Editing a nanobody against a Bacteroidota helix-turn-helix protein

The surface that this nanobody covered was made of two helical stretches and their adjoining loops, with hydrophobic side chains in the middle and charged ones around the rim. It belonged to an HTH cro/C1-type domain-containing protein from Bacteroidota, and the sequence used may be just one domain of that protein. Every structure and binding outcome described here came from computation, and none was measured.

Target sequence: MTKISKEDNVFLKALGKRIRDIRKEKGFTQVELGDMIDMEKPNMNRLEKGGTNPTILTLKKICIALGITLDYLLLDLQQND

Starting nanobody: QVQLQESGGGLVQAGGSLRLSCAASERISDDYIMGWFRQGPGKEREFAAAIFLIEDFTYYADSVKGRFTISRDNDKNTVYLQMNSLKPDDTAVYYCAAVEWEKSGNPGRPEAYDYWGQGTQVTVSS

Co-folded model of the target and the binder:
């Protein structure tokens, strides 16, 4: 199990923010999205704040629920803010 | 252009079961979300269930979880709603709806759907 670096924490926060922004744009609450992917609201909130390193399968479920592709989710993160 | 037709509604006693069908006029690609909504007397149209055809991912309103099951027939352009343990409060006109997966917003909202059937009446007597 790899320690999470400062750079990795920046990435996880960017990922979480990206998910949060898309969720809001699509009209989901955290509870609604969490219910669709079997994630409790506190866990959904922690993910959106970059507090977890989600599995690739978790990201796949999120993308299906939000009506986006995985590359759409990840491409914006490659631009480094 | 997708045309949807519901069938299988009717009168049933409380505790009974019905299976609704939603037939599409053409093959629906796996890029679609199919949903069931219902409208009771004097109420707004409310979400019941949806299926994301891309992976047969299903989603239910809390009021029907454990009692209703949405499914599809891959070869017959048909989506089903199996309704068990029916209650008088389930009395409504049931509508089938469809939208392309990437165009949808929240599939629990009727505004997310582009195509609608004409509805089928389900009446649950006490």
């Amino acid at each position: 199990m790899t320690k999470i670096s400062k750079e990795d924490n920046v990435f996880l926060k960017a990922l979480g923010k990206r998910i949060r922004d898309i969720r809001k744009e699509k009209g989901f609450t955290q509870v609604e999205l969490g219910d669709m992917i079997d994630m409790e609201k506190p866990n959904m909130n922690r993910l959106e704040k970059g507090g977890t390193n989600p599995t690739i399968l978790t990201l796949k479920k999120i993308c299906i629920a939000l009506g986006i592709t995985l590359d759409y989710l990840l491409l914006d993160l490659q631009q480094n803010d | 252009q997708v045309q949807l037709q519901e069938s299988g509604g009717g009168l049933v006693q409380a505790g009974g079961s019905l299976r609704l069908s939603c037939a599409a006029s053409e093959r629906i690609s796996d890029d679609y979300i199919m949903g069931w909504f219902r409208q009771g007397p004097g109420k707004e149209r409310e979400f019941a269930a949806a299926i994301f055809l891309i992976e047969d991912f299903t989603y239910y309103a809390d009021s029907v979880k454990g009692r209703f099951t949405i499914s599809r027939d891959n070869d017959k352009n048909t989506v089903y709603l199996q309704m068990n343990s029916l209650k008088p409060d389930d009395t409504a006109v049931y509508y089938c709806a469809a939208v392309e997966w990437e165009k949808s917003g929240n599939p629990g909202r009727p505004e997310a759907y582009d195509y609608w059937g004409q509805g089928t009446q389900v009446t649950v007597s006490s």

Residues are numbered sequentially along each chain, not by an antibody scheme. In the starting design, the binder's CDR2 lay over the target's Asp35, Met36, Lys60, Ile64 and Ala65. Its CDR3 reached from the target's Lys26, Gly27, Phe28 and Glu32 across to Gly67 and Ile68. All edits were made in the binder, and each mutant was built on and compared with the baseline, meaning the best design up to that point.

The first edit was E102L in CDR3, where Glu102 only grazed the target's Lys26, Gly67 and Thr69. With this edit, the binder was predicted to bind more tightly. Leu102 settled against the target's Ile68, so the likely reason was that a charged side chain with little to do had given way to a hydrophobic one with a matching partner. This mutant became the baseline.

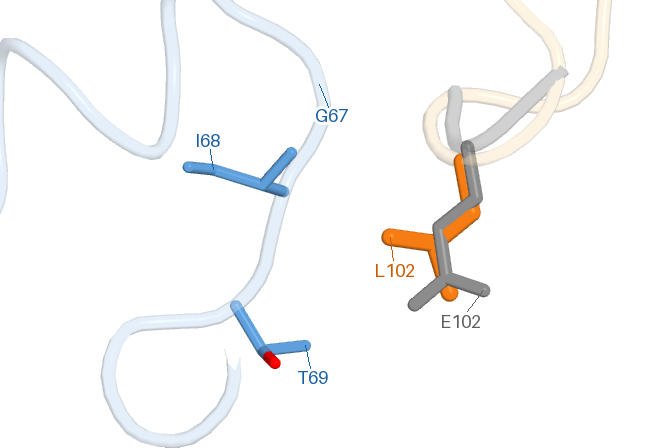
E102L beside the target's Gly67, Ile68 and Thr69, with the old side chain gray, the new one orange and target residues blue, as in all the close-ups. Dashes in these pictures mark polar contacts in a single prediction; a bond that most other predictions lack is treated as absent in the text.

Y59H changed a CDR2 tyrosine that rested on the target's Met36. The mutant showed no predicted gain and no loss, and the baseline stayed. His59 touched the target's Asp35 as well as Met36, and the binder's Phe57 picked up contact with Ile64. A smaller polar ring could apparently stand in for tyrosine, but the added contacts brought no evident benefit.

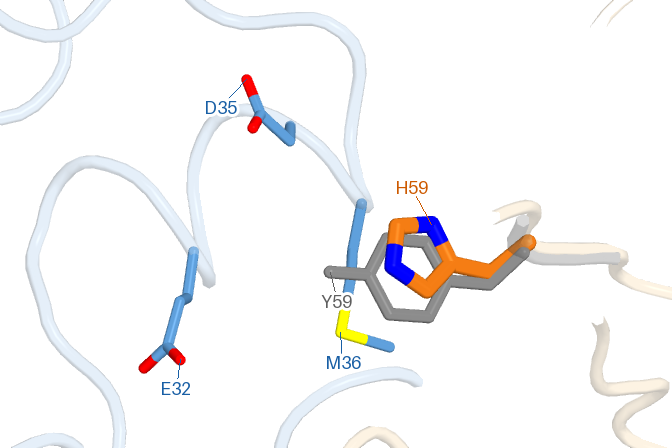
Y59H with the target's Glu32, Asp35 and Met36.

L102V shortened the leucine that lay against the target's Ile68. In the model, it left the binder holding the target less tightly. Val102 lost Ile68 and merely brushed Lys26 and Gly67. Valine is hydrophobic too, but one carbon shorter, which suggests that the side chain also needed enough reach. Leucine was retained.

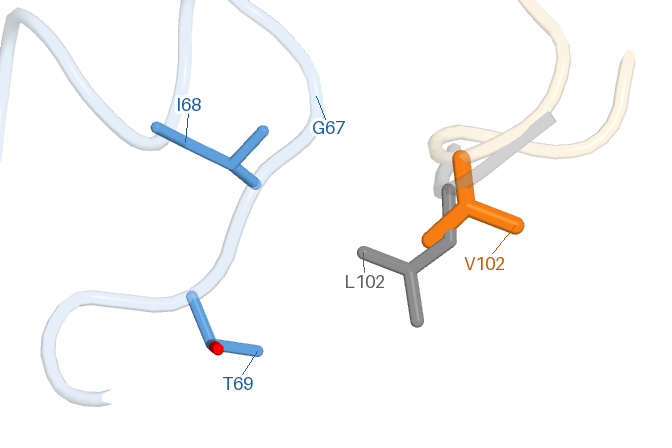
L102V with the target's Gly67, Ile68 and Thr69.

P107G removed the ring of a CDR3 proline that sat on the target's Phe28 and Met36. Against the baseline, the computed outcome was a loss. Gly107 hardly met either residue. Elsewhere, the binder's Ile54 and Phe57 gained contact with Ile64 and its Arg109 gained a hydrogen bond to the Gly27 backbone, while Asn106 lost its own bond to Gly27 and Phe52 left Met36. Proline probably supplied both a compact nonpolar surface and a restraint on the loop, and glycine offers neither.

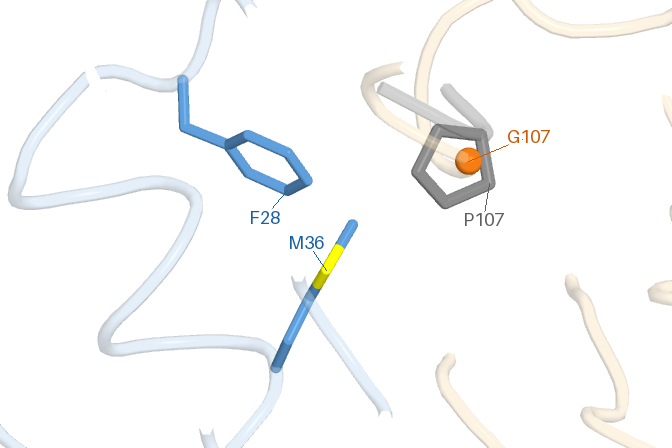
P107G with the target's Phe28 and Met36.

The next mutant combined I54L in CDR2 with G105A in CDR3. Ile54 had only fleeting contact with the target's Ile64, as did Gly105 with Lys26 and Phe28. The pair was predicted to bind worse and was set aside. Leu54 had no lasting contact with the target, and Ala105 remained as marginal as the glycine. These small differences did not explain the loss, and neither edit was tested alone.

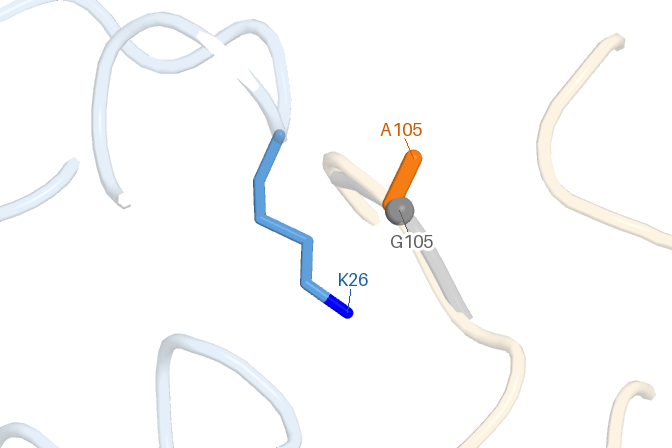
G105A near the target's Lys26.

Y59P replaced the tyrosine on the target's Met36 with proline. It yielded a binder expected to grip less firmly than the baseline. Pro59 still touched Met36, but the binder's Phe52 no longer did. Proline restricts the backbone and lacks an amide hydrogen, so it may have disturbed the strand that supports CDR2.

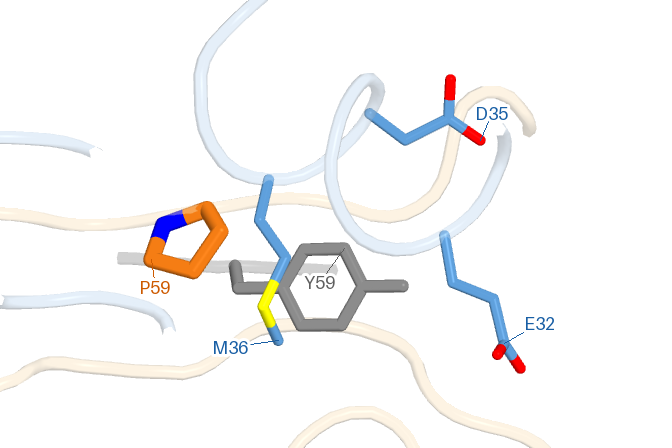
Y59P with the target's Glu32, Asp35 and Met36.

R109S altered a CDR3 arginine that formed a salt bridge with the target's Glu32. For this mutant, the prediction was looser binding. Ser109 made no persistent contact with the target. Serine is short and uncharged, and the loss of the ion pair was the most likely cost. Arginine stayed in the baseline.

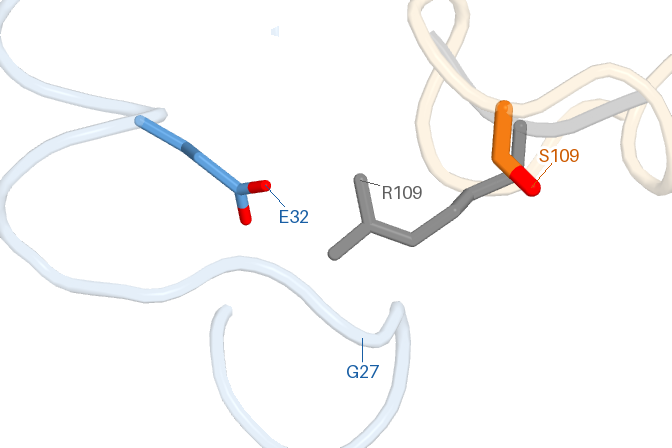
R109S with the target's Gly27 and Glu32.

Y59E put an acidic side chain in place of the tyrosine touching the target's Met36. This mutant was dropped, with far worse predicted binding. The model could not place it reliably on the target, so no new contacts could be read. Repulsion from the target's nearby Glu32 and Asp35 was one possibility, as was the poor match between a charge and methionine.

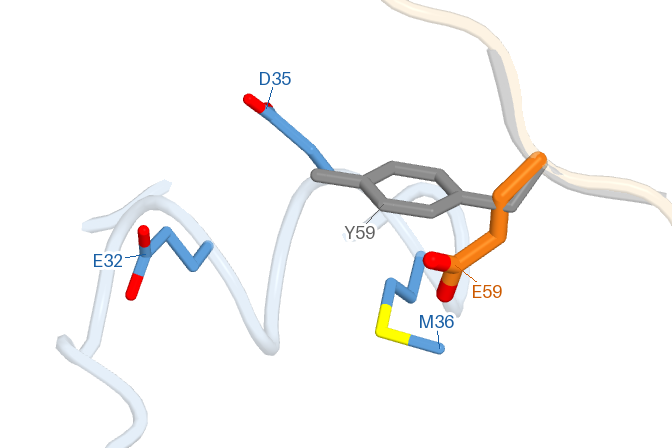
Y59E, laid onto the earlier design's pose, with the target's Glu32, Asp35 and Met36.

W101Y exchanged one aromatic residue for another in CDR3. Trp101 lay against the target's Ile64, Gly67 and Ile68 and formed a hydrogen bond to the Ile64 backbone. The edit left the binder with a weaker modelled hold. Tyr101 kept Ile64 and Gly67 but lost both Ile68 and the hydrogen bond. Tryptophan's broad ring system, with its built-in NH donor, seemed to fit this helix end in a way that tyrosine could not copy.

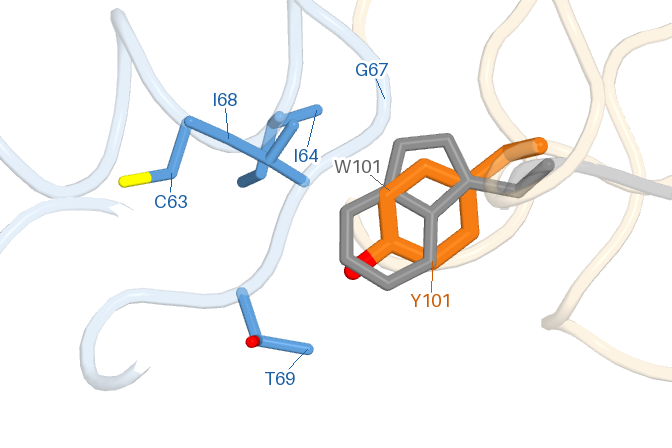
W101Y with the target's Cys63, Ile64, Gly67, Ile68 and Thr69.

Y59M and W101M were then made together, replacing the tyrosine on the target's Met36 and the tryptophan on Ile64, Gly67 and Ile68. The predicted outcome relative to the baseline was a large loss. Met59 still touched Met36, whereas Met101 kept only Ile64 and made no hydrogen bond. The binder's Ile54 gained Ile64 and its Phe57 gained Lys61 and Ile64, but Pro107 came off Met36. Losing the tryptophan plausibly mattered, given W101Y, though the damage could not be divided between the edits.

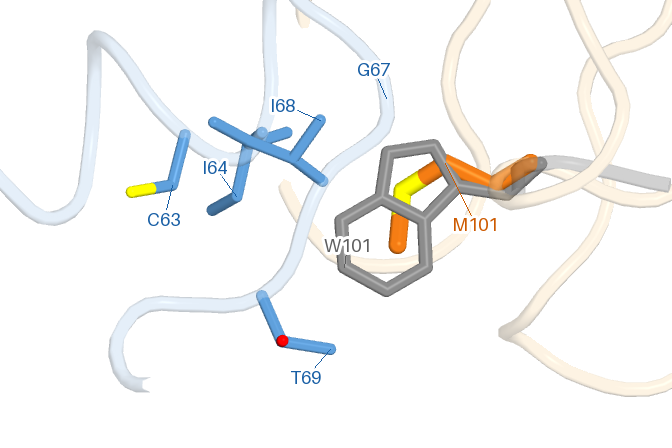
W101M with the target's Cys63, Ile64, Gly67, Ile68 and Thr69.

P107R introduced a long, charged side chain where proline met the target's Phe28 and Met36. The mutant bound far worse, according to the prediction, and had no dependable docked position. A hydrophobic patch is a poor home for a charge, and, as with glycine, the loop would also have lost proline's stiffness.

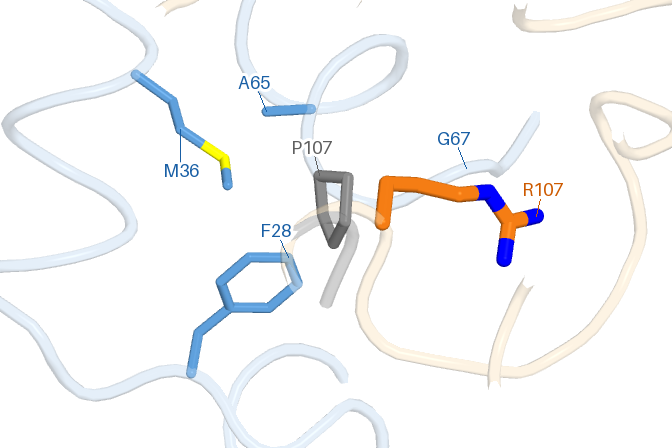
P107R with the target's Phe28, Met36, Ala65 and Gly67.

N106D changed a well-connected CDR3 residue. Asn106 formed a backbone-to-backbone hydrogen bond with the target's Lys26, bonded to the Gly27 backbone and to Glu32, and leaned on Phe28. The edit yielded a binder with a far weaker predicted grip. Its placement was too uncertain to assign contacts. Aspartate has nearly the shape of asparagine, but it cannot donate side-chain hydrogen bonds and would bring a negative charge next to Glu32, which probably explained the loss.

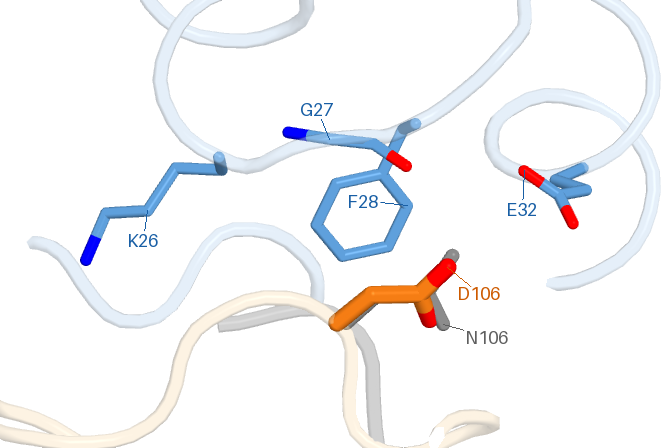
N106D, laid onto the earlier design's pose, with the target's Lys26, Gly27, Phe28 and Glu32.

Y59R placed a positive charge where tyrosine touched the target's Met36. Here the binder was predicted to bind far more loosely. Arg59 still met Met36 but formed no salt bridge with the acidic residues nearby, and its contacts did not account for so large a drop. Since glutamate had also fared badly, the position seemed to disfavor charge of either sign.

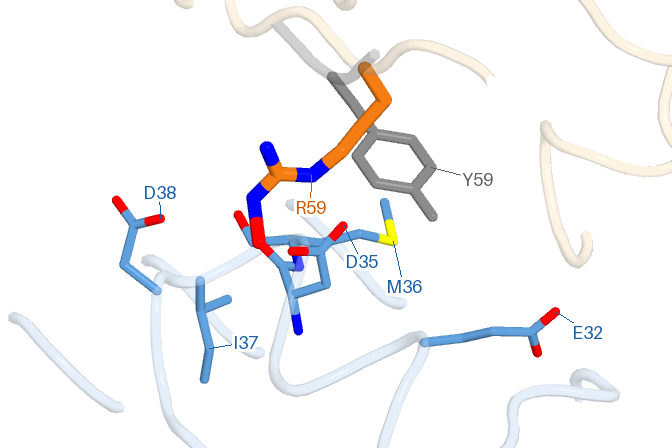
Y59R with the target's Glu32, Asp35, Met36, Ile37 and Asp38.

F52Y added a hydroxyl to a CDR2 ring that lay against the target's Met36, Ile64 and Ala65. The mutant was a keeper, with better computed binding. Tyr52 preserved those contacts and added a hydrogen bond to the Ala65 backbone. Backbone carbonyls near the end of a helix often have room for another donor, and the hydroxyl probably took advantage of this without sacrificing the ring's packing. The baseline now carried E102L and F52Y.

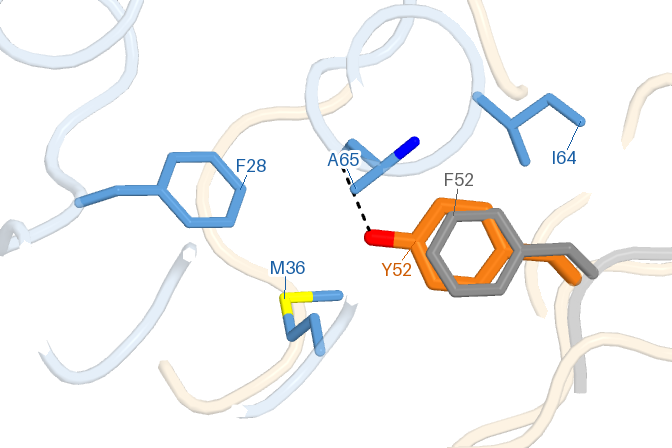
F52Y with the target's Phe28, Met36, Ile64 and Ala65.

L102A and P107F came as a pair in CDR3, where Leu102 touched the target's Ile68 and Pro107 touched Phe28 and Met36. Together they left the binder holding on far less tightly in the model. Ala102 lost Ile68 and only skimmed Gly67, while Phe107 kept both of proline's partners. A shorter side chain at one site and a bulkier, less restrained residue at the other could each have contributed, and this mutant did not separate them.

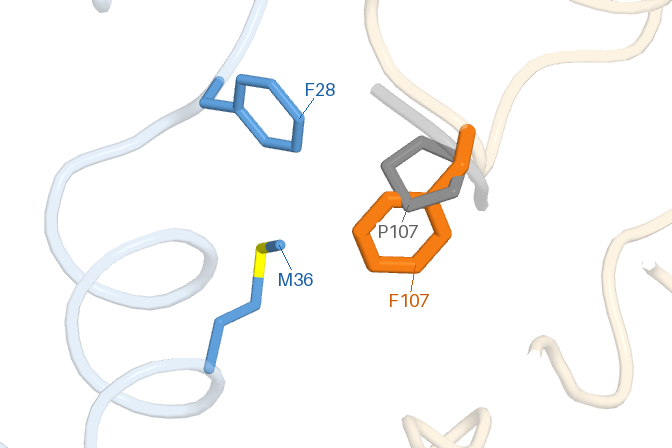
P107F with the target's Phe28 and Met36.

L102F enlarged the side chain resting on the target's Ile68. Compared with the baseline, the predicted result was a loss. Phe102 missed Ile68 and made only glancing contact with Lys26 and Gly67, much as valine had. Length alone was therefore not the explanation at this position, and leucine's flexible, branched shape seemed to matter as well.

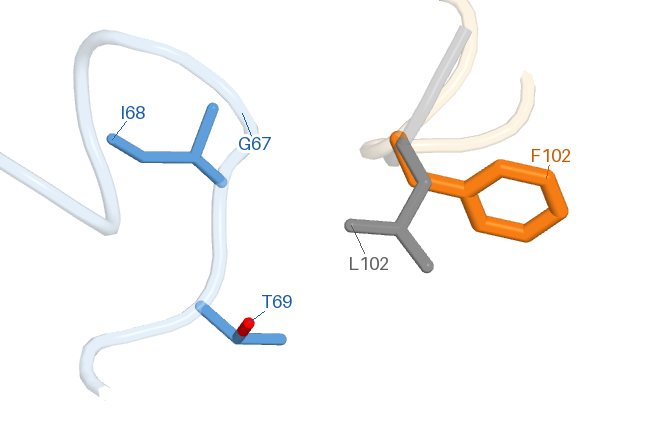
L102F with the target's Gly67, Ile68 and Thr69.

E55V and F57W were made together in CDR2. Glu55 formed a salt bridge with the target's Lys60 and touched Ile64, while Phe57 in this baseline lay on Met36 and Ala65. The mutant was predicted to bind better. Val55 gave up the salt bridge but stayed on Ile64. Trp57 left Met36 and spread across Ile37, Lys61, Ile64 and Ala65. Broader nonpolar coverage may have outweighed the lost ion pair, but neither edit could be credited alone. Both joined the baseline.

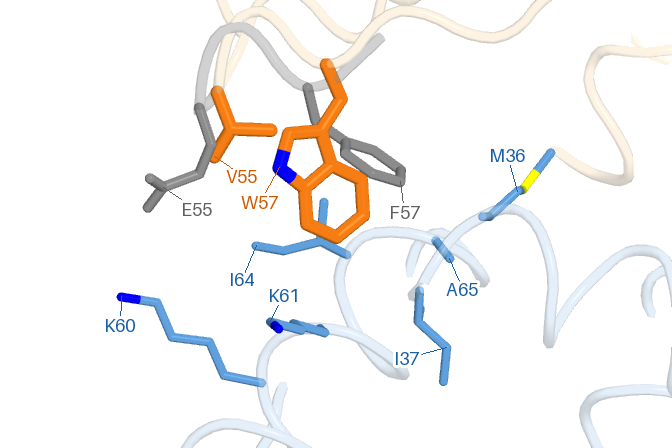
F57W and E55V with the target's Met36, Ile37, Lys60, Lys61, Ile64 and Ala65.

L102F was tried again on this new baseline, in which Leu102 still met the target's Ile68. It yielded a binder expected to grip less firmly. Once more, Phe102 lost Ile68 and only brushed Lys26 and Gly67. The preference for leucine thus appeared to be local, surviving the changes in CDR2.

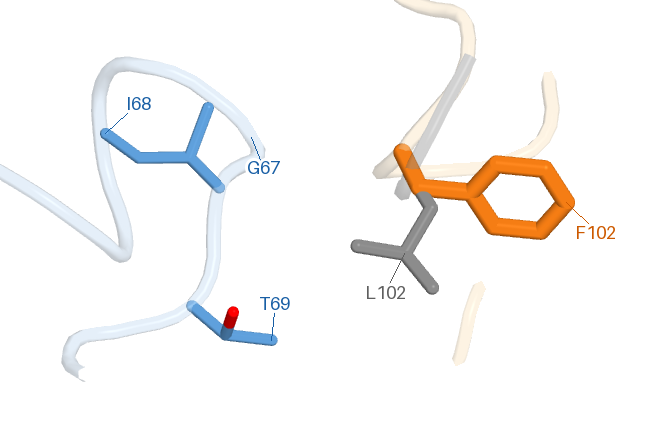
L102F on the updated baseline, with the target's Gly67, Ile68 and Thr69.

Y59V put a small branched residue in place of the tyrosine on the target's Met36. With this edit, predicted binding was about the same, and tyrosine was kept. Val59 scarcely reached Met36, and the binder's Pro107 lost that contact too. Close packing from position 59 therefore seemed dispensable, at least in this baseline, and the earlier losses there more likely reflected what had been introduced.

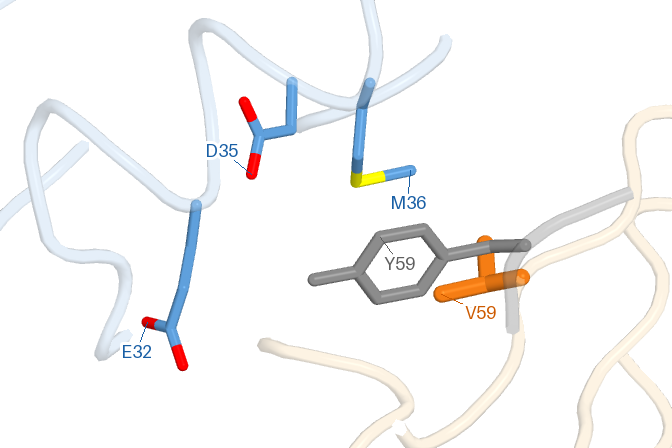
Y59V with the target's Glu32, Asp35 and Met36.

The best design overall carried F52Y, E55V, F57W and E102L. It was predicted to bind far better than the starting nanobody, and its interface was modelled with confidence.

Final nanobody: QVQLQESGGGLVQAGGSLRLSCAASERISDDYIMGWFRQGPGKEREFAAAIYLIVDWTYYADSVKGRFTISRDNDKNTVYLQMNSLKPDDTAVYYCAAVEWLKSGNPGRPEAYDYWGQGTQVTVSS

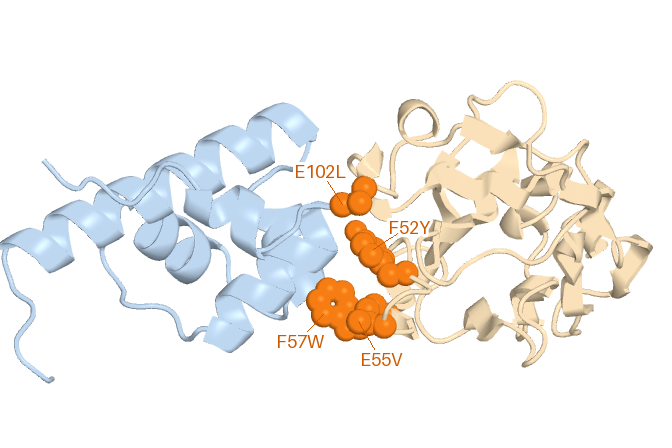
The whole final complex, with the target pale blue, the binder pale orange and the side chains that differ from the start shown as orange spheres.

Taken together, the predictions favored well-fitted hydrophobic cover of the target's helix end, from Ile64 to Ile68, combined with hydrogen bonds to its backbone. On the binder, that meant tyrosine at 52 bonding to Ala65, tryptophan at 101 bonding to Ile64, and leucine at 102 reaching Ile68. Valine at 55 and tryptophan at 57 were favored as a pair, even without the salt bridge to Lys60. On the other side of the site, the predictions favored asparagine at 106 for the target's Lys26 to Phe28 loop and Glu32, proline at 107 on Phe28 and Met36, and arginine at 109 opposite Glu32.

Binder position 59 accepted tyrosine, histidine or valine with little predicted difference, but not proline or either charged residue tried. The other things to avoid, by the same predictions, were an acid at 106, glycine or arginine at 107, a short neutral residue at 109, a smaller side chain at 101, and a side chain at 102 that misses the target's Ile68, whether it is smaller or larger than leucine.